Substitutions in a nanobody against an XRE-family transcriptional regulator

The target was a transcriptional regulator with an XRE-family HTH domain, from Methylobacteriaceae.

Target sequence: MTSEMVRAARMLLRWDQKDLAEASGIALSTIKRLETKPGPLGAHGATIQVLRLALEKAGVTFIEGDTCGVQIAAVRGQR

Starting nanobody, numbered sequentially rather than by an antibody scheme: QVQLQESGGGLVQPGGSLRLSCAASGTLLSAYRQGWYRQAPGKERELVASILGENIIRYAESVEGRFTISRDNVKNTLYLQMNSLKPEDTAMYYCRDKRTDSWGQGTQVTVSS

The two are predicted to dock like this:
Amino acid sequence: MTSEMVRAARMLLRWDQKDLAEASGIALSTIKRLETKPGPLGAHGATIQVLRLALEKAGVTFIEGDTCGVQIAAVRGQR
Amino acid sequence: QVQLQESGGGLVQPGGSLRLSCAASGTLLSAYRQGWYRQAPGKERELVASILGENIIRYAESVEGRFTISRDNVKNTLYLQMNSLKPEDTAMYYCRDKRTDSWGQGTQVTVSS
Repeated sequence: MTSEMVRAARMLLRWDQKDLAEASGIALSTIKRLETKPGPLGAHGATIQVLRLALEKAGVTFIEGDTCGVQIAAVRGQR
Repeated sequence: QVQLQESGGGLVQPGGSLRLSCAASGTLLSAYRQGWYRQAPGKERELVASILGENIIRYAESVEGRFTISRDNVKNTLYLQMNSLKPEDTAMYYCRDKRTDSWGQGTQVTVSS
């Protein structure tokens, strides 16, 4: 999971960095630092997992491997 | 697109209370922020209160401790309980769903003796 993927996930959810901090329980200053440096997140594996889980709970799917990206489910009428 | 309809505004004396409701025609998804904004004549629209998920809530400093935002996910309705109203709270109040960037038509709140 990369800085770019975290930023893309926030954009799909229309979250600012404070929203991600509050949803994940990770300090806002840590979110800002992690998003500033390109490429792989400079954090412990536990921190990365907490970020991933918060974004996945909100409906984000991370695509990793030979291709990479992020997606959310299409809008449905009752959902 | 979600359609939003505000209600519950009116004329009230200082120190009074009002409860605003915002009925949505579709599902208000909790992964996105919903909120109440207000606009007094000649001023910019400003955030009053917003909610993300179950309990990630923000209030404007000027209303903290007096206003309470909530959302009923079964009824798809956003609420604003306004207590200890002041003349400065006089404005048109709008609800917003950030997922579709939808706004309601507004409900007028007037606080005057």

All structures and effects here were computed, with each verdict coming from a structure prediction model's score for the interface and none from an assay.

Round 1 combined Y32V in CDR1 with R58H in CDR2, and the pair was disfavored by the calculation relative to the starting design, the first reference. Binder Tyr32 had hydrogen bonded to the backbone of target Leu12 and rested against Leu13. Binder Arg58 had formed salt bridges with target Asp16, Asp19 and Glu22, despite lying against the like-charged Lys18. The variant could not be placed reliably. Valine has no hydroxyl, and histidine is shorter than arginine and mostly uncharged, so either substitution could have been responsible.

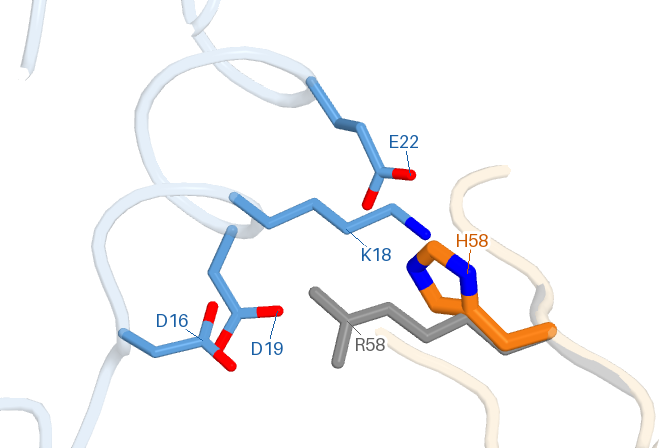
R58H laid onto the earlier pose near target Asp16, Lys18, Asp19 and Glu22, with the old side chain gray, the new one orange and target residues blue. The close-ups each come from a single predicted structure, whose polar contacts are dashed; the text follows the consensus of the predictions, so the two can differ.

Round 2 tried L52D in CDR2, a predicted loss. Binder Leu52 had lain against target Trp15 and Asp19, and no dependable pose emerged for the variant. Aspartate probably gave up a nonpolar contact with the indole while bringing a negative charge next to another carboxylate.

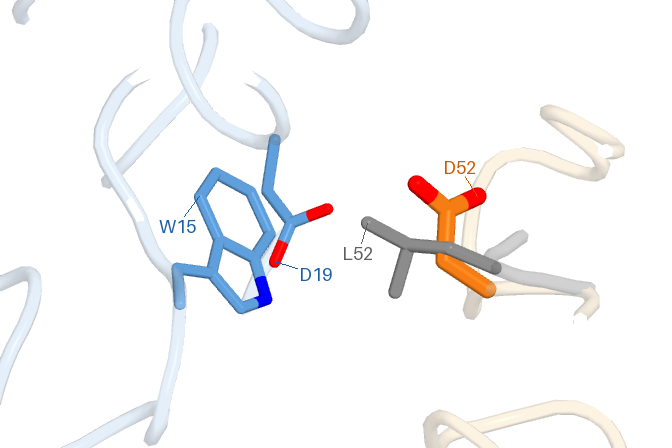
L52D laid onto the earlier pose, with target Trp15 and Asp19.

In round 3, the CDR1 substitutions T27D and R33N were together inferior by the score. Binder Thr27 had only grazed target Gly77 and Gln78, whereas binder Arg33 had made salt bridges with Asp19 and Glu22 on a target helix. Losing that charge pairing seemed the likelier cause, but the new pose was uncertain and this round could not separate the substitutions.

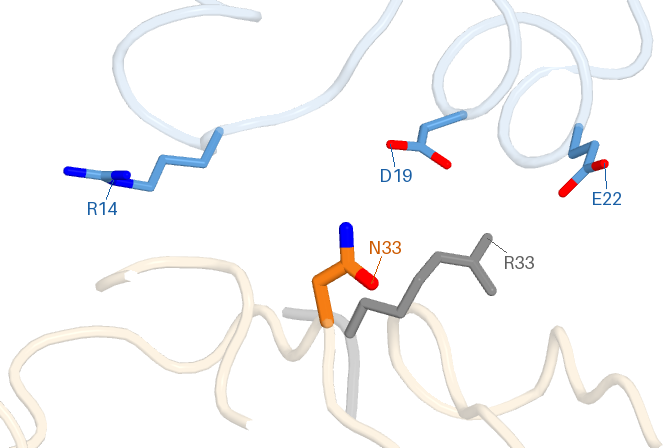
R33N with target Arg14, Asp19 and Glu22.

Round 4 introduced A31W in CDR1, which was predicted to stabilize the complex. Binder Ala31 had made a backbone hydrogen bond to target Trp15 and touched Ala58. Tryptophan kept both interactions and added packing against target Trp15 and Lys57, so its broad ring plausibly covered surface that a methyl group could not reach. This design became the reference.

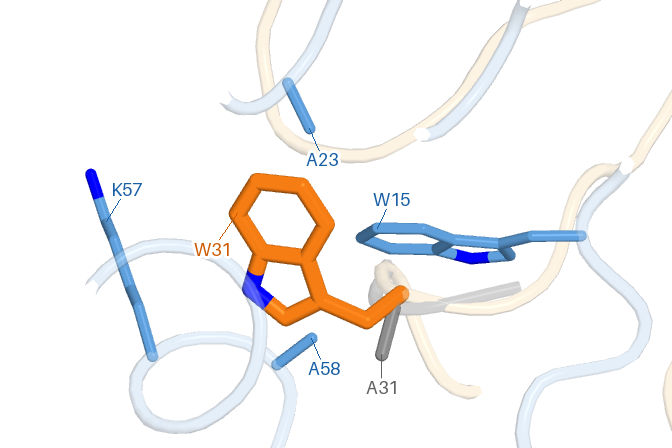
A31W with target Trp15, Ala23, Lys57 and Ala58.

Round 5 tested R33N alone and gave a large predicted loss. The model no longer settled on a trustworthy pose. Asparagine is neutral and much shorter than arginine, so it could not replace the salt bridges to target Asp19 and Glu22. With no second substitution involved, this pointed to binder Arg33 as an anchor.

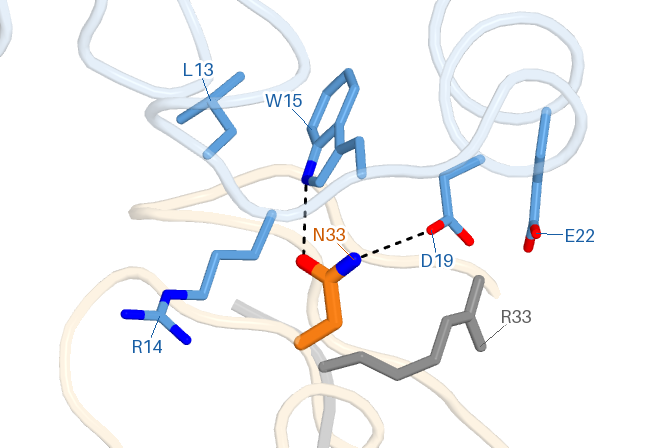
R33N with target Leu13, Arg14, Trp15, Asp19 and Glu22.

K98G in CDR3, the substitution of round 6, was predicted to be deleterious. Binder Lys98 had hydrogen bonded to the backbone of target Arg14 in the starting design, but in the reference it only brushed that residue, as did glycine. The contacts did not explain the loss, though a more flexible loop was one possibility.

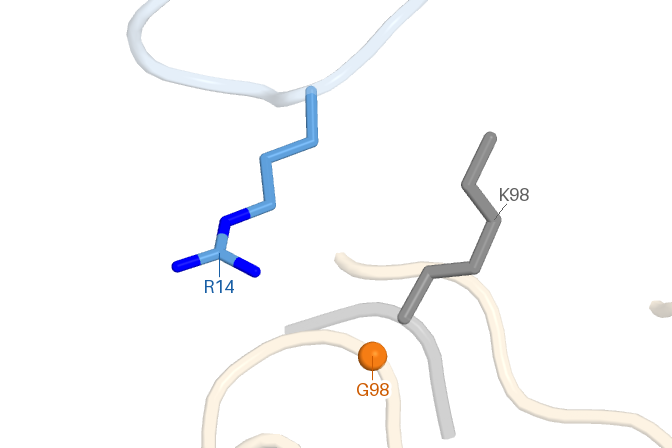
K98G beside target Arg14.

Round 7 made W31L, which the calculation strongly disfavored. Binder Trp31 had been in contact with target Trp15, Lys57 and Ala58, and the leucine variant had no reliable placement. Hydrophobicity alone was apparently insufficient here, perhaps because a branched aliphatic group fits differently from a flat ring.

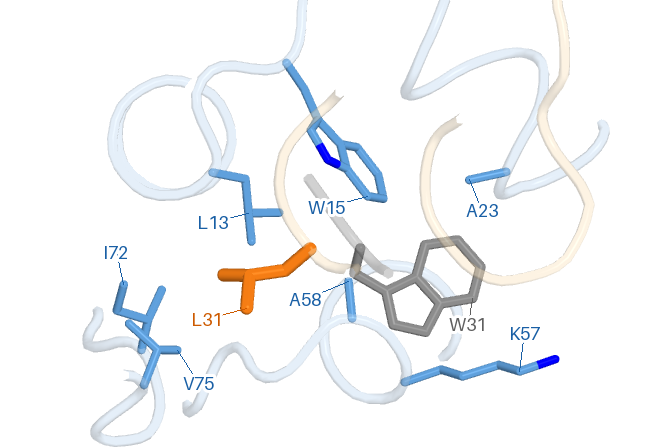
W31L with target residues including Leu13, Trp15, Lys57 and Ala58.

In round 8, S30I in CDR1 was superior by the score. Neither serine nor isoleucine held a steady contact with the target, so the interface offered no direct explanation. A beta-branched residue might have restricted the loop's shape. The reference now carried S30I and A31W.

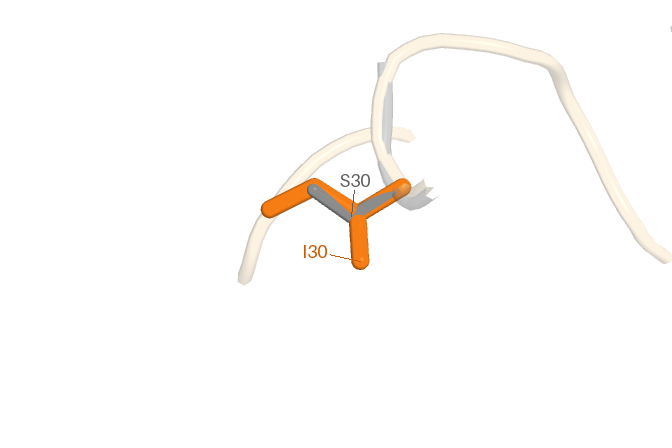
S30I, with no target residue close enough to be drawn.

Round 9 tried L29Y in CDR1, and it was predicted to be neutral. Binder Leu29 had leaned on target Val75. Tyrosine touched both Val75 and Arg76 and hydrogen bonded to their backbone, but elsewhere the backbone hydrogen bond from binder Arg99 to target Arg14 disappeared. The changes may have offset each other, and the substitution was not kept.

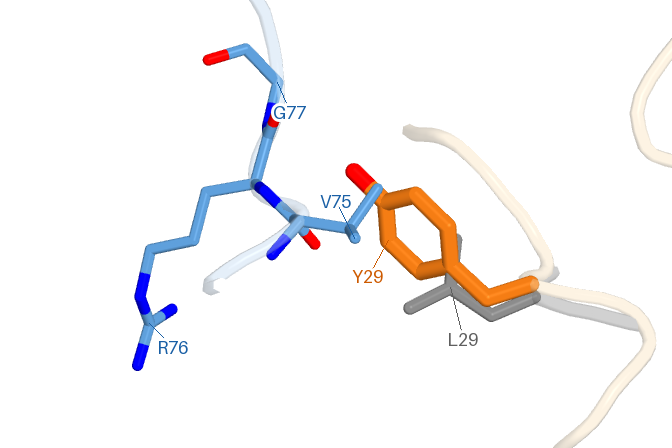
L29Y with target Val75, Arg76 and Gly77.

Round 10, N55D in CDR2, left the score essentially unchanged. Neither residue engaged the target consistently, which probably explained why the added charge mattered so little. The reference kept Asn55.

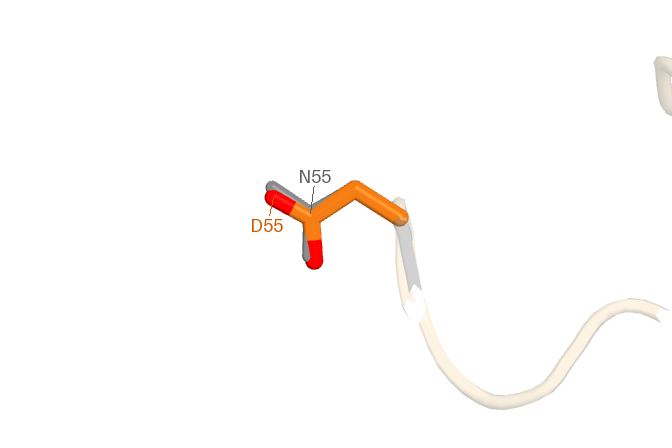
N55D, with no target residue near enough to show.

Round 11 brought W31I, predicted to destabilize the complex severely. The packing of binder Trp31 against target Trp15, Lys57 and Ala58 gave way to an uncertain pose. Like leucine, isoleucine seemed to offer bulk of an unsuitable shape for this site.

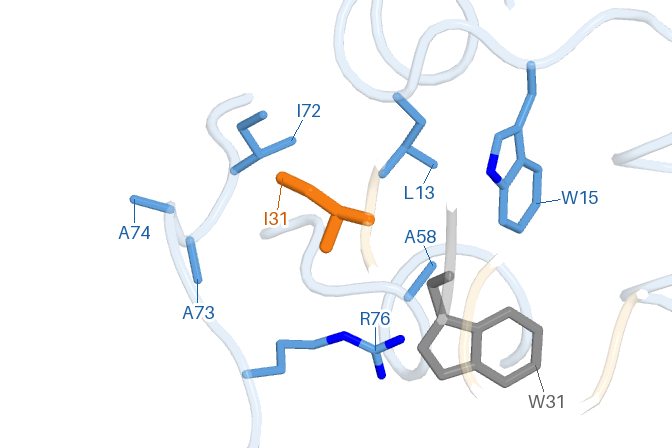
W31I with target residues including Leu13, Trp15, Ala58 and Ala74.

In round 12, I56L in CDR2 came out about level with the reference. Both isomers sat against target Glu22 and Ala23, suggesting that this spot on the helix was indifferent to where the side chain branched. Binder Ile56 stayed.

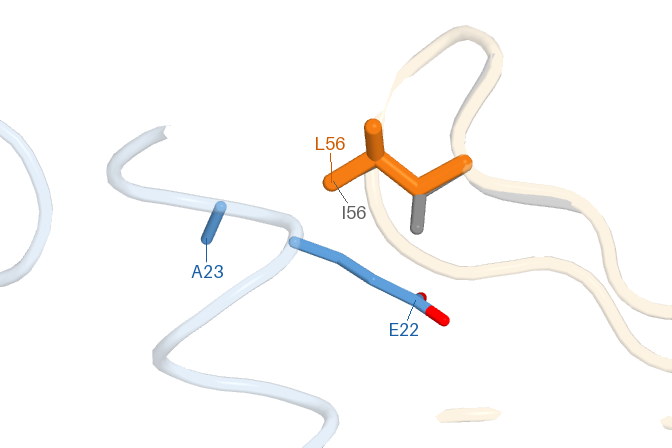
I56L with target Glu22 and Ala23.

Round 13 paired W31S with N55D for a predicted gain, and both entered the reference. Binder Ser31 gave up the ring's packing but kept the backbone hydrogen bond to target Trp15, added hydrogen bonds to the backbone of target Ala58 and Val75, and touched Ala74. Nearby, binder Leu29 reached target Ala74, and binder Ile30 now lay against target Val75 with a main-chain hydrogen bond between them. Binder Tyr32 lost its bond to target Leu12.

Binder Asp55 still had no steady contact, and N55D alone had been neutral on the same reference, so serine was the likely source of the gain. A small hydroxyl side chain may have let CDR1 settle against the target's C-terminal loop, a different solution from covering the surface with tryptophan.

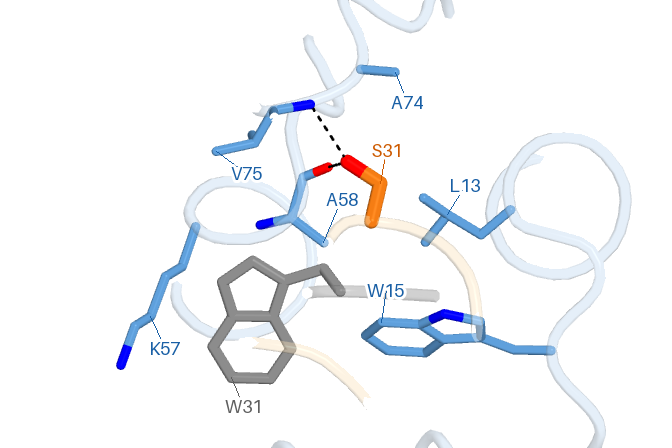
W31S with target residues including Trp15, Ala58, Ala74 and Val75.

Round 14 combined S31H and R33K, and the result was far inferior by the score. Binder His31 retained the hydrogen bonds to target Trp15 and Val75 and packed more widely, but lost the bond to Ala58. Binder Lys33 paired with target Asp19 but no longer with Glu22. Binder Thr27 also lost a hydrogen bond to target Arg76, and binder Tyr32 its contact with target Ala74. Lysine's compact amine may have been unable to span the acids as a guanidinium did, or histidine may have crowded the loop.

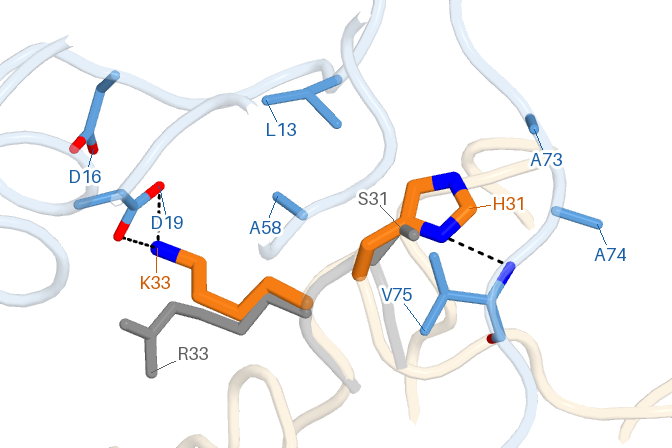
S31H and R33K with target residues including Leu13, Asp19, Ala58 and Val75.

In round 15, L29F with R33H was strongly disfavored by the calculation. Binder Leu29 had contacted target Ala74 and Arg76, and binder Arg33 had bridged target Asp19 and Glu22. The variant yielded no credible pose. The loss fitted the earlier replacements of Arg33, although a contribution from phenylalanine could not be excluded.

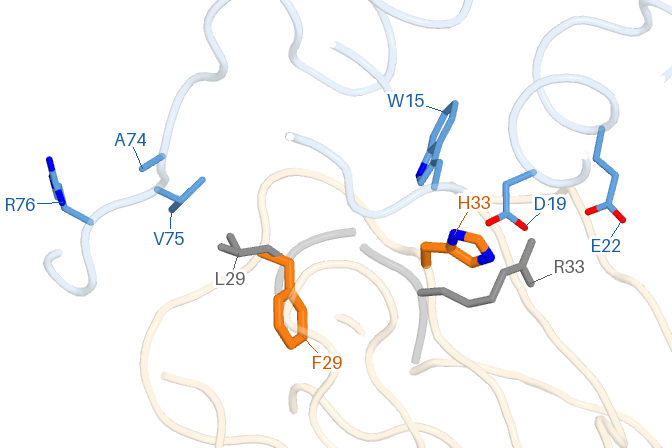
R33H and L29F with target Trp15, Asp19, Glu22, Ala74, Val75 and Arg76.

Round 16 made L29Y and I56Y, which together were predicted to be beneficial and were carried forward. Binder Tyr29 kept the contacts with target Ala74 and Arg76 and added Val75. Binder Tyr56 stayed against target Glu22 and Ala23 and gained a hydrogen bond to the Ala23 backbone. Either ring could have helped by extending an existing contact. L29Y had been neutral in round 9, but CDR1 had changed since then, so the credit could not be assigned.

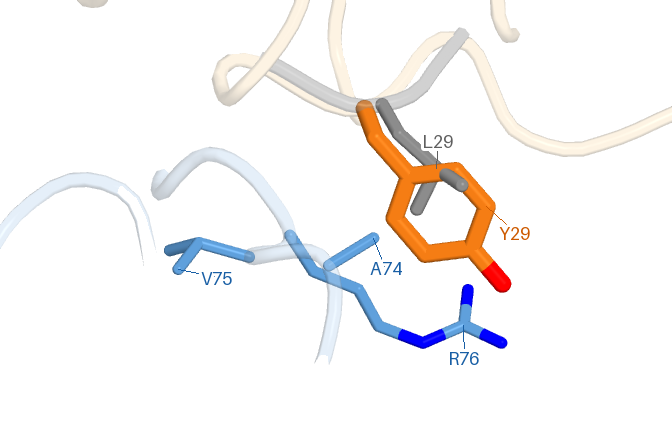
L29Y with target Ala74, Val75 and Arg76.

Round 17 tested Y56K, a large predicted loss. Lysine still touched target Glu22 but formed no salt bridge, and both the packing and the hydrogen bond at target Ala23 vanished. Binder framework residue Val74 also lost contact with target Arg79. Despite the nearby acid, this position appeared to depend more on packing against the helix than on positive charge.

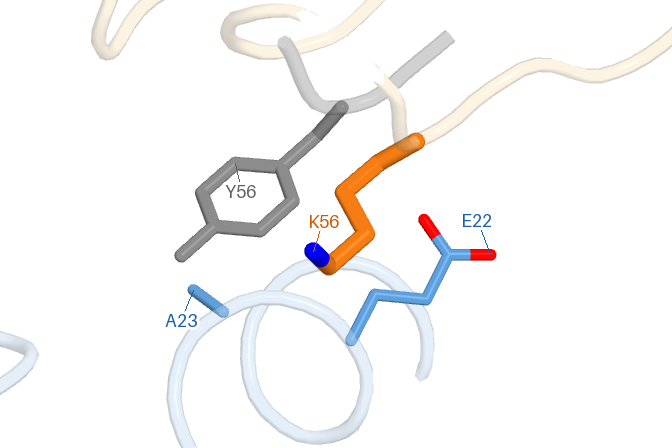
Y56K with target Glu22 and Ala23.

The best design overall was that of round 16, carrying L29Y, S30I, A31S, N55D and I56Y relative to the start. It was far superior to the starting nanobody by the score, and its interface was predicted with confidence.

Final sequence: QVQLQESGGGLVQPGGSLRLSCAASGTLYISYRQGWYRQAPGKERELVASILGEDYIRYAESVEGRFTISRDNVKNTLYLQMNSLKPEDTAMYYCRDKRTDSWGQGTQVTVSS

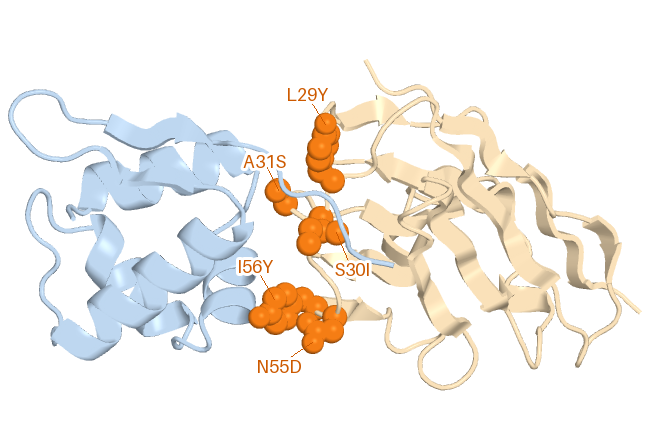
The final complex, with the target pale blue, the binder pale orange and side chains that differ from the start as orange spheres.

Taken together, the predictions favored a binder that engaged two regions of this target. At the acidic helix, they favored arginines at binder positions 33 and 58 paired with target Asp19 and Glu22, with the clearest evidence for Arg33. Beside these, they favored nonpolar Leu52 against target Trp15, and an uncharged packing residue at binder position 56, where tyrosine also reached the backbone of target Ala23.

At the target's C-terminal loop, they favored binder Tyr29, Ile30 and Ser31 lying along target Ala74 to Gly77, combining packing with hydrogen bonds to the backbone. Position 31 did best with serine, and tryptophan was a workable alternative, while position 55 accepted either asparagine or aspartate. The choices to avoid, by these predictions, were replacing Arg33, leucine or isoleucine at 31, aspartate at 52, lysine at 56 and glycine at 98.